# Recognition of a cupredoxin-like domain by an antibody Fv

The target is an EfeO-type cupredoxin-like domain-containing protein from a Rhodospirillaceae bacterium. The sequence used here may be a single domain of it.

Target sequence: MNYLTYAAFSLFALAALPTVSIFNLAGSAWAQNASAHSITISHRKVQGKNTLQVTQGDQVELKWQTDEIVKLHLHGYDIEQTVTPGKTRTMKFKAKATGRFPVTSHGFGGGKGHSHGSGALFYIEVHPK

Starting antibody Fv: VH: QVQLVQSGAEVKKPGASVKVSCETSGYIFDDEIISWVRQAPGHGLEWMGWILYGDDSTNYAQKLQGRVTMTTDTSTSTAYMELRSLRSDDTAVYYCARLNVTQPGDYYWGQGTLVTVSS VL: DIQMTQSPSSVSASVGDRVTITCRASQGIYKSLAWFQHKPGKAPKLLIYAADNLQSGVPSRFSGSGSGTDFTLTISSLQPEDFATYYCQQLRGAPFTFGQGTRLEIK

The two are predicted to dock like this:
Amino acid sequence: MNYLTYAAFSLFALAALPTVSIFNLAGSAWAQNASAHSITISHRKVQGKNTLQVTQGDQVELKWQTDEIVKLHLHGYDIEQTVTPGKTRTMKFKAKATGRFPVTSHGFGGGKGHSHGSGALFYIEVHPK
Amino acid sequence: QVQLVQSGAEVKKPGASVKVSCETSGYIFDDEIISWVRQAPGHGLEWMGWILYGDDSTNYAQKLQGRVTMTTDTSTSTAYMELRSLRSDDTAVYYCARLNVTQPGDYYWGQGTLVTVSS
Amino acid sequence: DIQMTQSPSSVSASVGDRVTITCRASQGIYKSLAWFQHKPGKAPKLLIYAADNLQSGVPSRFSGSGSGTDFTLTISSLQPEDFATYYCQQLRGAPFTFGQGTRLEIK
């Protein structure tokens, strides 16, 4: 796990870092606390763990993949992202606010969108330093 | 209200290419796609592919992979579908449709463009 | 790919009749299904979205039902202007396949 999104080389400065295990590097610079997390939605569920725990102040990248078109909303940070099959889409933010923040969908393709009441697909837990 | 206006009919020879335009009105949201659908004489509706508006994310029907290119131009609110290496069985009416897959009542069609492929 | 099978292929009915058209998906599509009316020389017209929602401006004699794999379009009292071919389309995932169509003929 720790590593394997390293092939996500196309993103900005990641190529400038020693790569191996991001979490066991000396976290001297703020950029060294950046972490990229791959999340796959299949059959309207996140595959694997549905919760990510991070530390306040971390730079977080959520790399989304999906099997159908979906518009995601990360609550608390108010980030929306349309994700289409075959293309990875990235949410990036600094985890300033602590708490447990759901990621919900505005609905999935062809279904009637719900204004409220959709269950969360994923959670971000931001823990105090 | 939302209108999709397509380019006019075309007559092409086998081996040529055709590029059909589809100009749409109104605000276009970042979760809207332009889908292309065709109907050959005596046949039903055939889905060709979609493109996310204002983006390069596409999905094409497998039988058309390698022959079709879909694009958008946000400055003119226009989508394009180019079909290359035309054959006589590509003769059809070609439709564009604008839909928001998360708001499924927002599904609008162009008037259709007849493309005739004959020698 | 998700296959959509419509039944029947054609139907002949009288004004005032109740007509039922079905679509079956080869795998679950939730309610990600649309119904269209298509008349020669015109663009398809959306009748029902999300399996059971009547589109604005469509007469209330049209209704849809179903979820998962089995879906139904019903015309409760057939009118002369309902002569057309009807299609379902799944929007769960590309390719966004159509059913083969049902030709409705008015006696």
């Amino acid at each position: 796990m720790n590593y394997l999104t390293y092939a996500a080389f196309s993103l900005f400065a990641l190529a400038a870092l020693p790569t191996v295990s991001i979490f066991n590097l000396a976290g001297s610079a703020w950029a060294q606390n950046a972490s990229a997390h791959s999340i796959t939605i299949s059959h309207r569920k996140v595959q694997g763990k549905n919760t990510l725990q991070v530390t306040q102040g971390d730079q977080v990248e959520l790399k989304w993949q999906t099997d159908e078109i979906v518009k995601l909303h990360l609550h608390g940070y108010d980030i929306e992202q349309t994700v289409t099959p075959g293309k990875t889409r990235t949410m990036k933010f600094k985890a300033k606010a602590t708490g447990r923040f759901p990621v919900t969908s505005h609905g999935f393709g062809g279904g009637k969108g719900h204004s409220h009441g959709s269950g969360a697909l994923f959670y971000i837990e931001v823990h105090p330093k | 209200q939302v209108q999709l206006v397509q380019s006019g009919a075309e007559v092409k020879k086998p081996g040529a290419s055709v590029k059909v335009s589809c100009e749409t009105s109104g605000y276009i949201f970042d979760d809207e796609i332009i889908s292309w659908v065709r109907q050959a004489p005596g046949h039903g509706l055939e889905w060709m592919g979609w493109i996310l508006y204002g983006d390069d994310s596409t999905n094409y029907a497998q039988k058309l992979q390698g022959r079709v290119t879909m694009t958008t131009d946000t400055s003119t609110s226009t989508a394009y579908m180019e079909l290359r290496s035309l054959r006589s069985d590509d003769t059809a009416v070609y439709y564009c449709a604008r839909l928001n897959v998360t708001q499924p009542g927002d599904y609008y069609w162009g008037q259709g463009t007849l493309v005739t492929v004959s020698s | 790919d998700i296959q959509m099978t419509q039944s029947p292929s054609s139907v002949s009915a009288s004004v005032g009749d109740r007509v039922t058209i079905t679509c079956r998906a080869s795998q679950g599509i939730y309610k990600s299904l649309a119904w269209f009316q298509h008349k020669p020389g015109k663009a398809p017209k959306l009748l029902i979205y999300a399996a059971d929602n009547l589109q604005s401006g469509v007469p209330s004699r049209f209704s849809g039902s179903g979820s998962g794999t089995d879906f139904t379009l019903t015309i409760s009292s057939l009118q002369p202007e309902d002569f057309a071919t009807y299609y379902c389309q799944q929007l769960r995932g590309a390719p966004f396949t159509f059913g083969q169509g049902t030709r409705l003929e008015i006696k």

The site combines strand residues, including K71, T82 and R89, with neighbouring loops. K71, K87 and R89 present positive charge to the heavy chain, while R44 and the acidic pair D67 and E68 face the light chain. I69 and a glycine-rich loop running through G107 to G110 offer surface for packing.

Antibody residues are labelled heavy or light, and unlabelled residues belong to the target. Numbering is sequential along each chain and follows no antibody scheme. All structures and binding outcomes here are computed predictions, not assay results. Each design is made from the best one so far, called the template.

## 1. Heavy T102->W and light Y30->F

Heavy T102, in CDR-H3, rests against G107. Light Y30, in CDR-L1, lies against R44 and hydrogen-bonds to the H43 backbone. With tryptophan and phenylalanine in their places, predicted binding is greatly weakened relative to the template, which stays as it is.

No reliable bound arrangement emerges. Tryptophan may crowd the glycine-rich loop, and phenylalanine lacks tyrosine's hydrogen-bonding hydroxyl, but the effects cannot be separated.

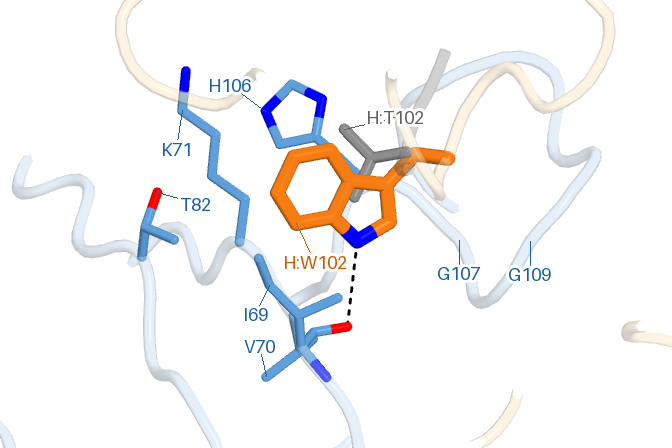
Heavy T102->W is shown near K71, H106 and G107, with the old side chain gray, the new one orange and target residues blue. The close-ups each come from a single predicted structure, whose polar contacts are dashed; the description keeps to bonds found in a majority of the models.

## 2. Heavy L52->E

Heavy L52, in CDR-H2, sits against the strand residue T82. The glutamate variant's predicted affinity sinks far below the template's, and leucine stays.

The antibody cannot be placed on the target with confidence. A plausible reason is that a charged group sheds water at considerable cost when it enters a space suited to hydrocarbon.

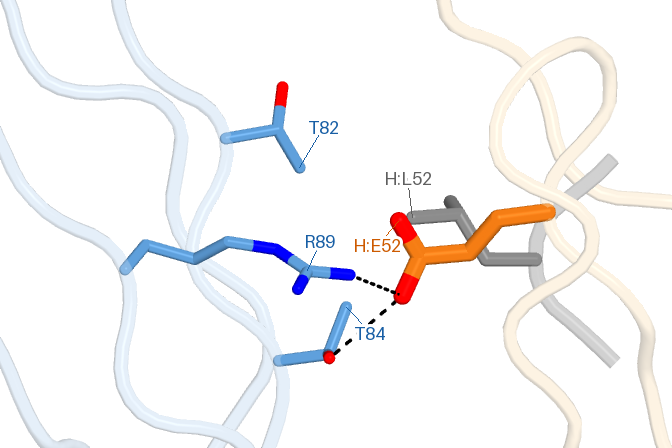
Heavy L52->E is shown with target T82, T84 and R89.

## 3. Heavy V101->H

Heavy V101, in CDR-H3, touches I69 and G109, and its backbone hydrogen-bonds to that of G110. In the prediction, histidine appears to compromise binding, so it is not adopted.

Histidine still meets I69 and G109, but the backbone bond disappears, as does the salt bridge from heavy D55 to K87. The larger, more polar ring probably keeps the loops from settling as closely together.

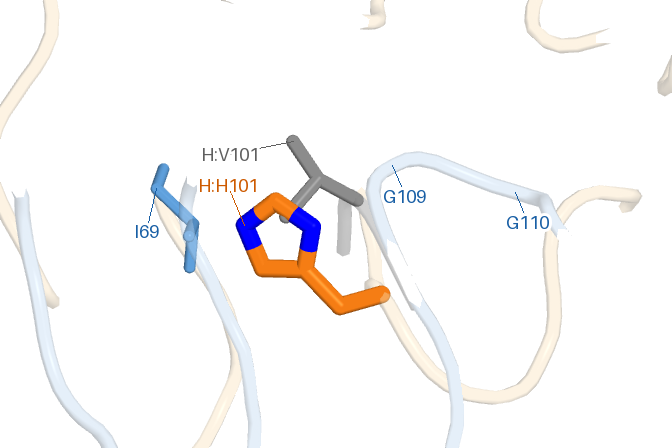
Heavy V101->H is shown with target I69, G109 and G110.

## 4. Heavy L52->M

This mutation exchanges the branched leucine lying against T82 for flexible, unbranched methionine. Computed binding is weakened relative to the template, which is retained.

Methionine only grazes T82 and T84. Elsewhere, heavy D30 loses its salt bridge to K71, heavy I33 leaves I69, and light Y30 loses its bond to the H43 backbone. Nonpolar character alone seems insufficient, and leucine's shape may help seat the wider interface.

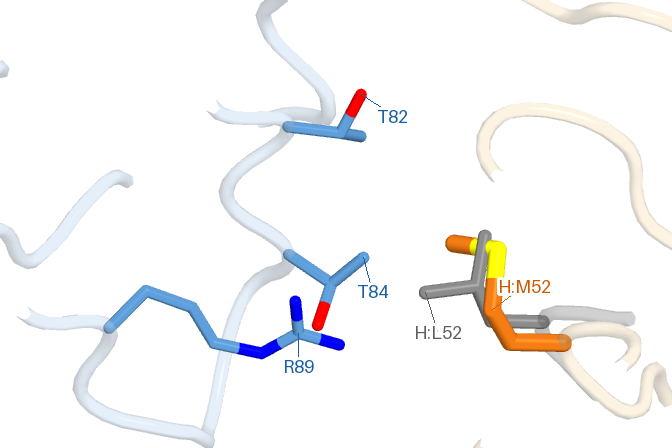
Heavy L52->M is shown beside target T82, T84 and R89.

## 5. Heavy D55->W

Heavy D55, in CDR-H2, forms salt bridges with K87 and R89. The tryptophan variant's affinity is expected to fall far below the template's, and the mutation is dropped.

Tryptophan leans against R89 but cannot pair with its charge. Light F96 gains contact with I69, while the bridge from heavy D30 to K71 is lost. Aromatic packing is apparently a poor substitute for negative charge at this basic patch.

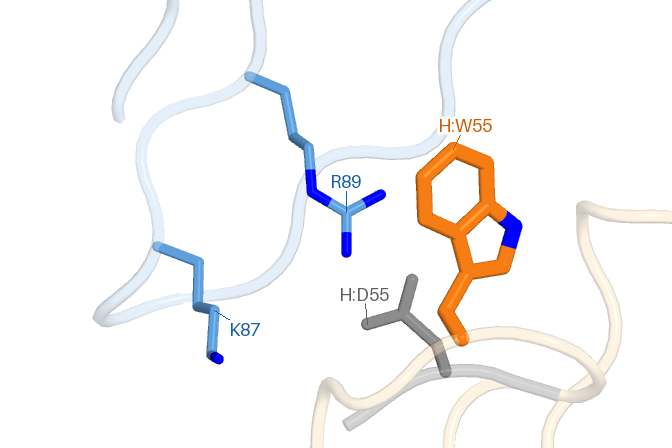
Heavy D55->W is shown with target K87 and R89.

## 6. Heavy D56->G

The adjacent aspartate, heavy D56, pairs with K87. As modelled, replacing it with glycine appears to compromise binding severely, and the template stands.

Glycine makes no lasting target contact. The hydrogen bond from heavy S57 to T84 and the bridge from heavy D30 to K71 also go. The missing charge probably matters, and glycine may also loosen CDR-H2.

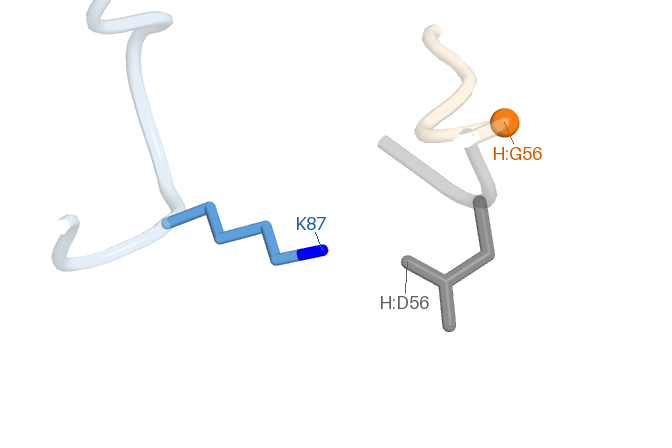
Heavy D56->G is shown beside target K87.

## 7. Heavy D31->Y and light R92->Y

Heavy D31, in CDR-H1, lies against K71 and pairs with its charge. Light R92, in CDR-L3, forms salt bridges with D67 and E68 and rests on the latter. With tyrosine at both positions, predicted binding is much weaker than the template's, and neither is kept.

The rings maintain contact with K71 and E68 respectively, and light Y92 hydrogen-bonds to D67, but the salt bridges are gone. Heavy I33 also parts from I69, heavy D55 loses its bridge to K87, and light S32 its bond to the G109 backbone. Lost charge or added bulk at either position could be responsible.

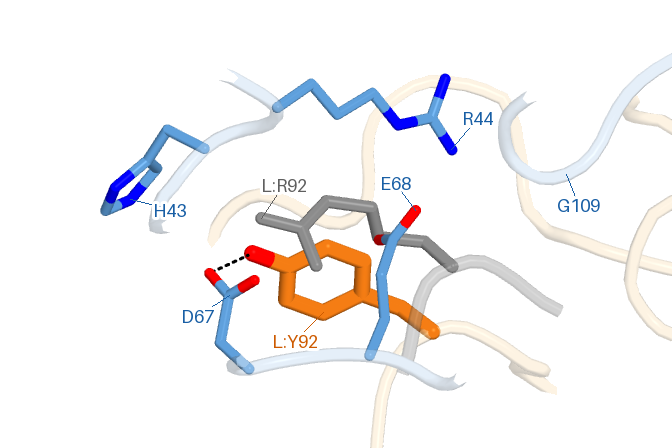
Light R92->Y is shown with target R44, D67 and E68.

## 8. Heavy L52->I

Here the leucine that meets T82 becomes its isomer, isoleucine. The variant's computed affinity sinks far below the template's, so leucine again stays.

No dependable complex is obtained. Size and hydrophobicity hardly change, which suggests that branching next to the backbone fits this position poorly.

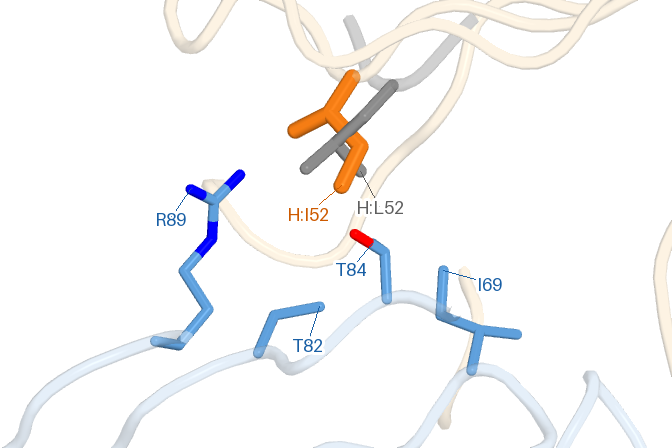
Heavy L52->I is shown with target I69, T82, T84 and R89.

## 9. Light N53->G and light R92->I

Light N53, in CDR-L2, has no persistent target contact, whereas light R92 pairs with D67 and E68. In the prediction, glycine and isoleucine together appear to boost binding, and this design becomes the template.

Light G53 remains out of contact, and light I92 merely brushes R44, D67 and E68. The gains lie along the glycine-rich loop: heavy V101 reaches G107, light A50 meets G109, and light S32 moves its hydrogen bond from the backbone of G109 to that of F108. A better fit to this loop may outweigh the lost salt bridges, although neither mutation can be credited alone.

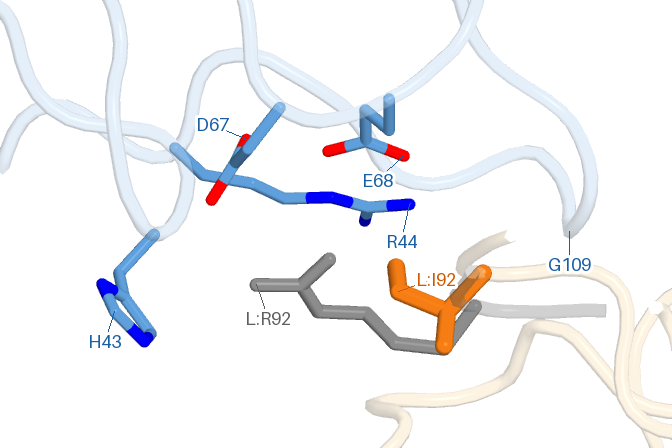
Light R92->I is shown with target R44, D67, E68 and G109.

## 10. Light L91->Q and light F96->Y

In the new template, light L91 and light F96, both in CDR-L3, press against F108. With glutamine and tyrosine in their places, modelled binding is greatly weakened, and both mutations are discarded.

The bound geometry is too uncertain to assign contacts. Each mutation brings a polar group to a nonpolar contact, which probably disfavors burial of F108, but their individual costs are unknown.

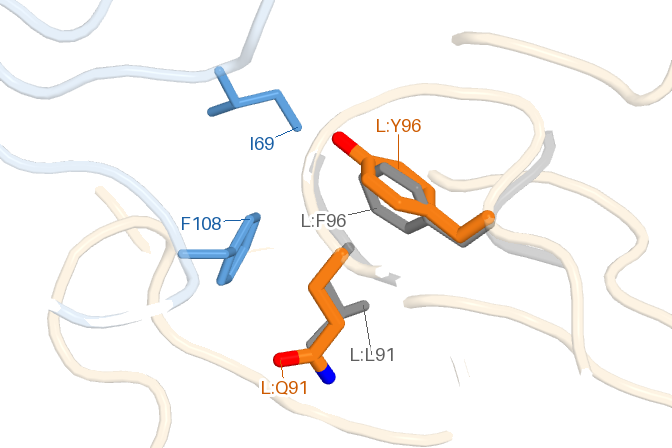
Light L91->Q and light F96->Y are laid onto the earlier design's pose, beside target I69 and F108.

## 11. Light S32->D

Light S32, in CDR-L1, hydrogen-bonds to R44 and the F108 backbone. The aspartate variant's predicted affinity drops far below the template's, and serine is retained.

Aspartate forms a salt bridge with R44, touches G109 and bonds to its backbone. However, it also sits close to the negative E68, and heavy I33 loses contact with I69. Repulsion and the cost of dehydrating a carboxylate probably exceed the value of the new bridge.

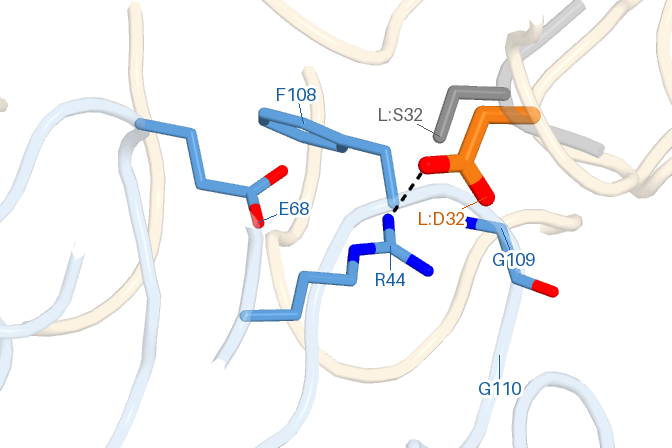
Light S32->D is shown with target R44, E68, F108 and G109.

## 12. Light S32->W

The same serine, bonded to R44 and the F108 backbone, now becomes tryptophan. As computed, this appears to compromise binding severely, leaving the template unchanged.

The ring lies on G109 and G110 without the serine's hydrogen bonds. New bonds link heavy S57 to R89 and the light I92 backbone to R44, and heavy P104 meets G111. Meanwhile heavy D30 loses its hold on K71 and T82, and heavy I33 leaves I69. The bulk seems to displace useful heavy-chain contacts.

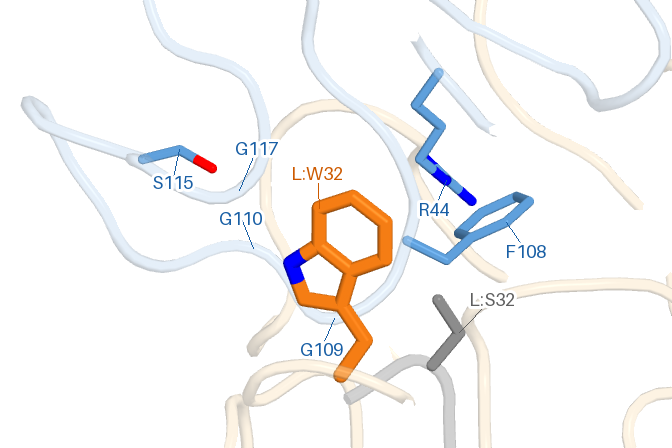
Light S32->W is shown with target R44, F108, G109 and G110.

## 13. Heavy V101->Y

Heavy V101 now nestles among I69, V70, G107 and F108. With tyrosine there, predicted binding is greatly weakened relative to the template, and valine stays.

Tyrosine touches I69, V70, K71 and T82, hydrogen-bonds to T82, and makes a backbone bond with G110. The antibody shifts, bringing heavy P104 to G111, light S32 to the G109 backbone and light D52 into a salt bridge with K112. Heavy I33 loses I69 and F108, and heavy D30 its bond to T82. As with histidine, a ring seems too large to preserve the fit.

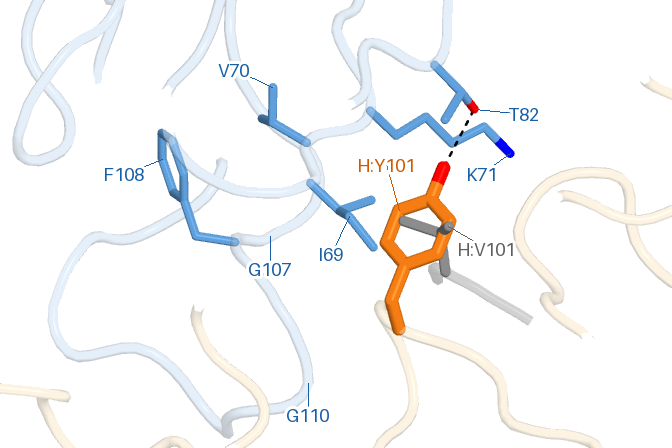
Heavy V101->Y is shown with target I69, V70, K71, T82 and F108.

## 14. Heavy I33->F

Heavy I33, in CDR-H1, contacts the nonpolar side chains of I69 and F108. The phenylalanine variant's affinity is expected to sink far below the template's, and it is set aside.

No trustworthy placement is found, so contacts cannot explain the loss. The rigid ring may overfill the space that isoleucine occupies.

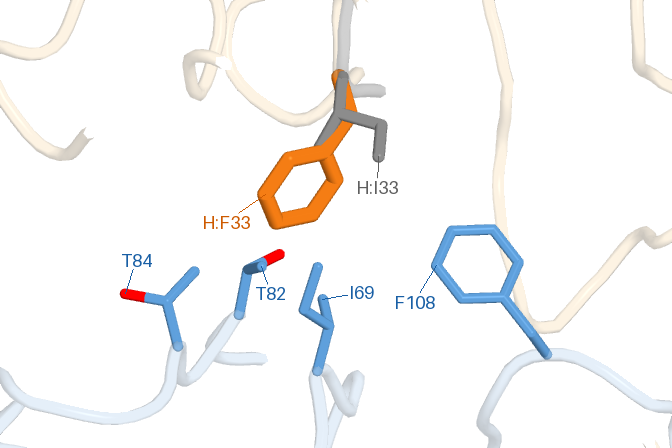
Heavy I33->F is laid onto the earlier design's pose, with target I69, T82, T84 and F108.

## 15. Heavy S57->A

Heavy S57, in CDR-H2, hydrogen-bonds to T84 and rests against K87. In the prediction, alanine appears to boost binding, and the mutation is carried forward.

Alanine keeps the K87 contact and gives up the hydrogen bond, so the contacts do not account for the gain. Perhaps the hydroxyl costs more to remove from water than its bond repays.

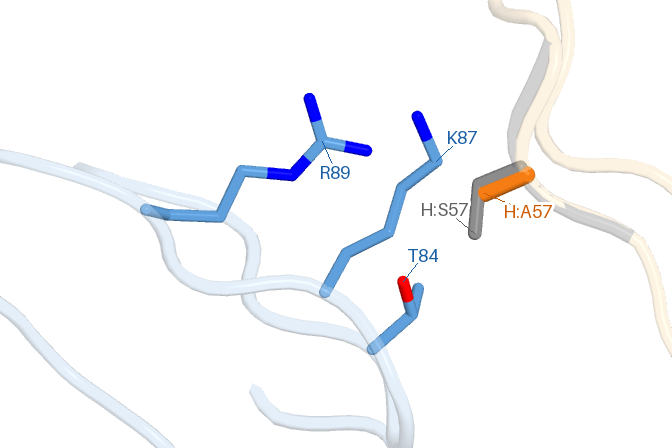
Heavy S57->A is shown with target T84, K87 and R89.

## What the target asks of a binder

Design 15 is the best overall. It carries heavy S57->A, light N53->G and light R92->I, and is predicted to bind far better than the starting antibody, through a confidently modelled interface.

Final sequence: VH: QVQLVQSGAEVKKPGASVKVSCETSGYIFDDEIISWVRQAPGHGLEWMGWILYGDDATNYAQKLQGRVTMTTDTSTSTAYMELRSLRSDDTAVYYCARLNVTQPGDYYWGQGTLVTVSS VL: DIQMTQSPSSVSASVGDRVTITCRASQGIYKSLAWFQHKPGKAPKLLIYAADGLQSGVPSRFSGSGSGTDFTLTISSLQPEDFATYYCQQLIGAPFTFGQGTRLEIK

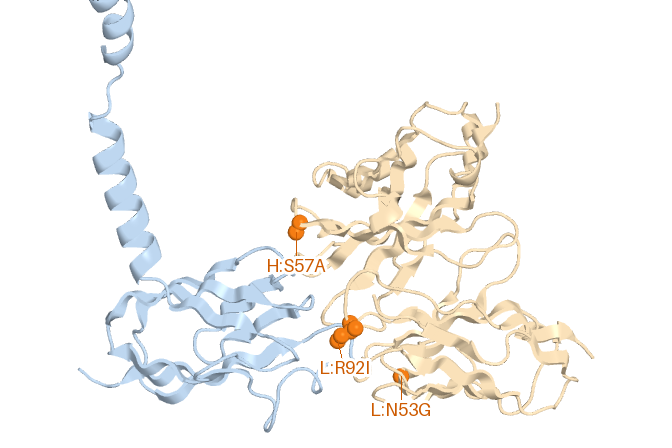
The final complex is shown with the target pale blue, the antibody pale orange and side chains that differ from the start as orange spheres.

The predictions favor a closely fitted nonpolar centre around I69 and F108, supplied by heavy I33, W50, L99 and V101 and by light L91 and F96. Branched aliphatic side chains are preferred to the rings tried at heavy positions 33 and 101. Against T82, heavy L52 fares better than glutamate, methionine or even isoleucine.

Around this centre, they favor acidic residues facing the basic surface: heavy D30 and D31 at K71, heavy D55 at R89, and heavy D56 at K87. The support is most direct for the last two, each mutated alone. Near R44, light Y30 provides packing and a hydrogen bond to the H43 backbone, while light position 32 suits small, neutral serine.

Some polar contacts appear dispensable. Alanine is favored at heavy position 57, and isoleucine can replace light R92, at least alongside light G53. The predictions argue against enlarging well-fitted side chains, removing the CDR-H2 aspartates, placing negative charge beside E68 and, more tentatively, adding polar groups around F108.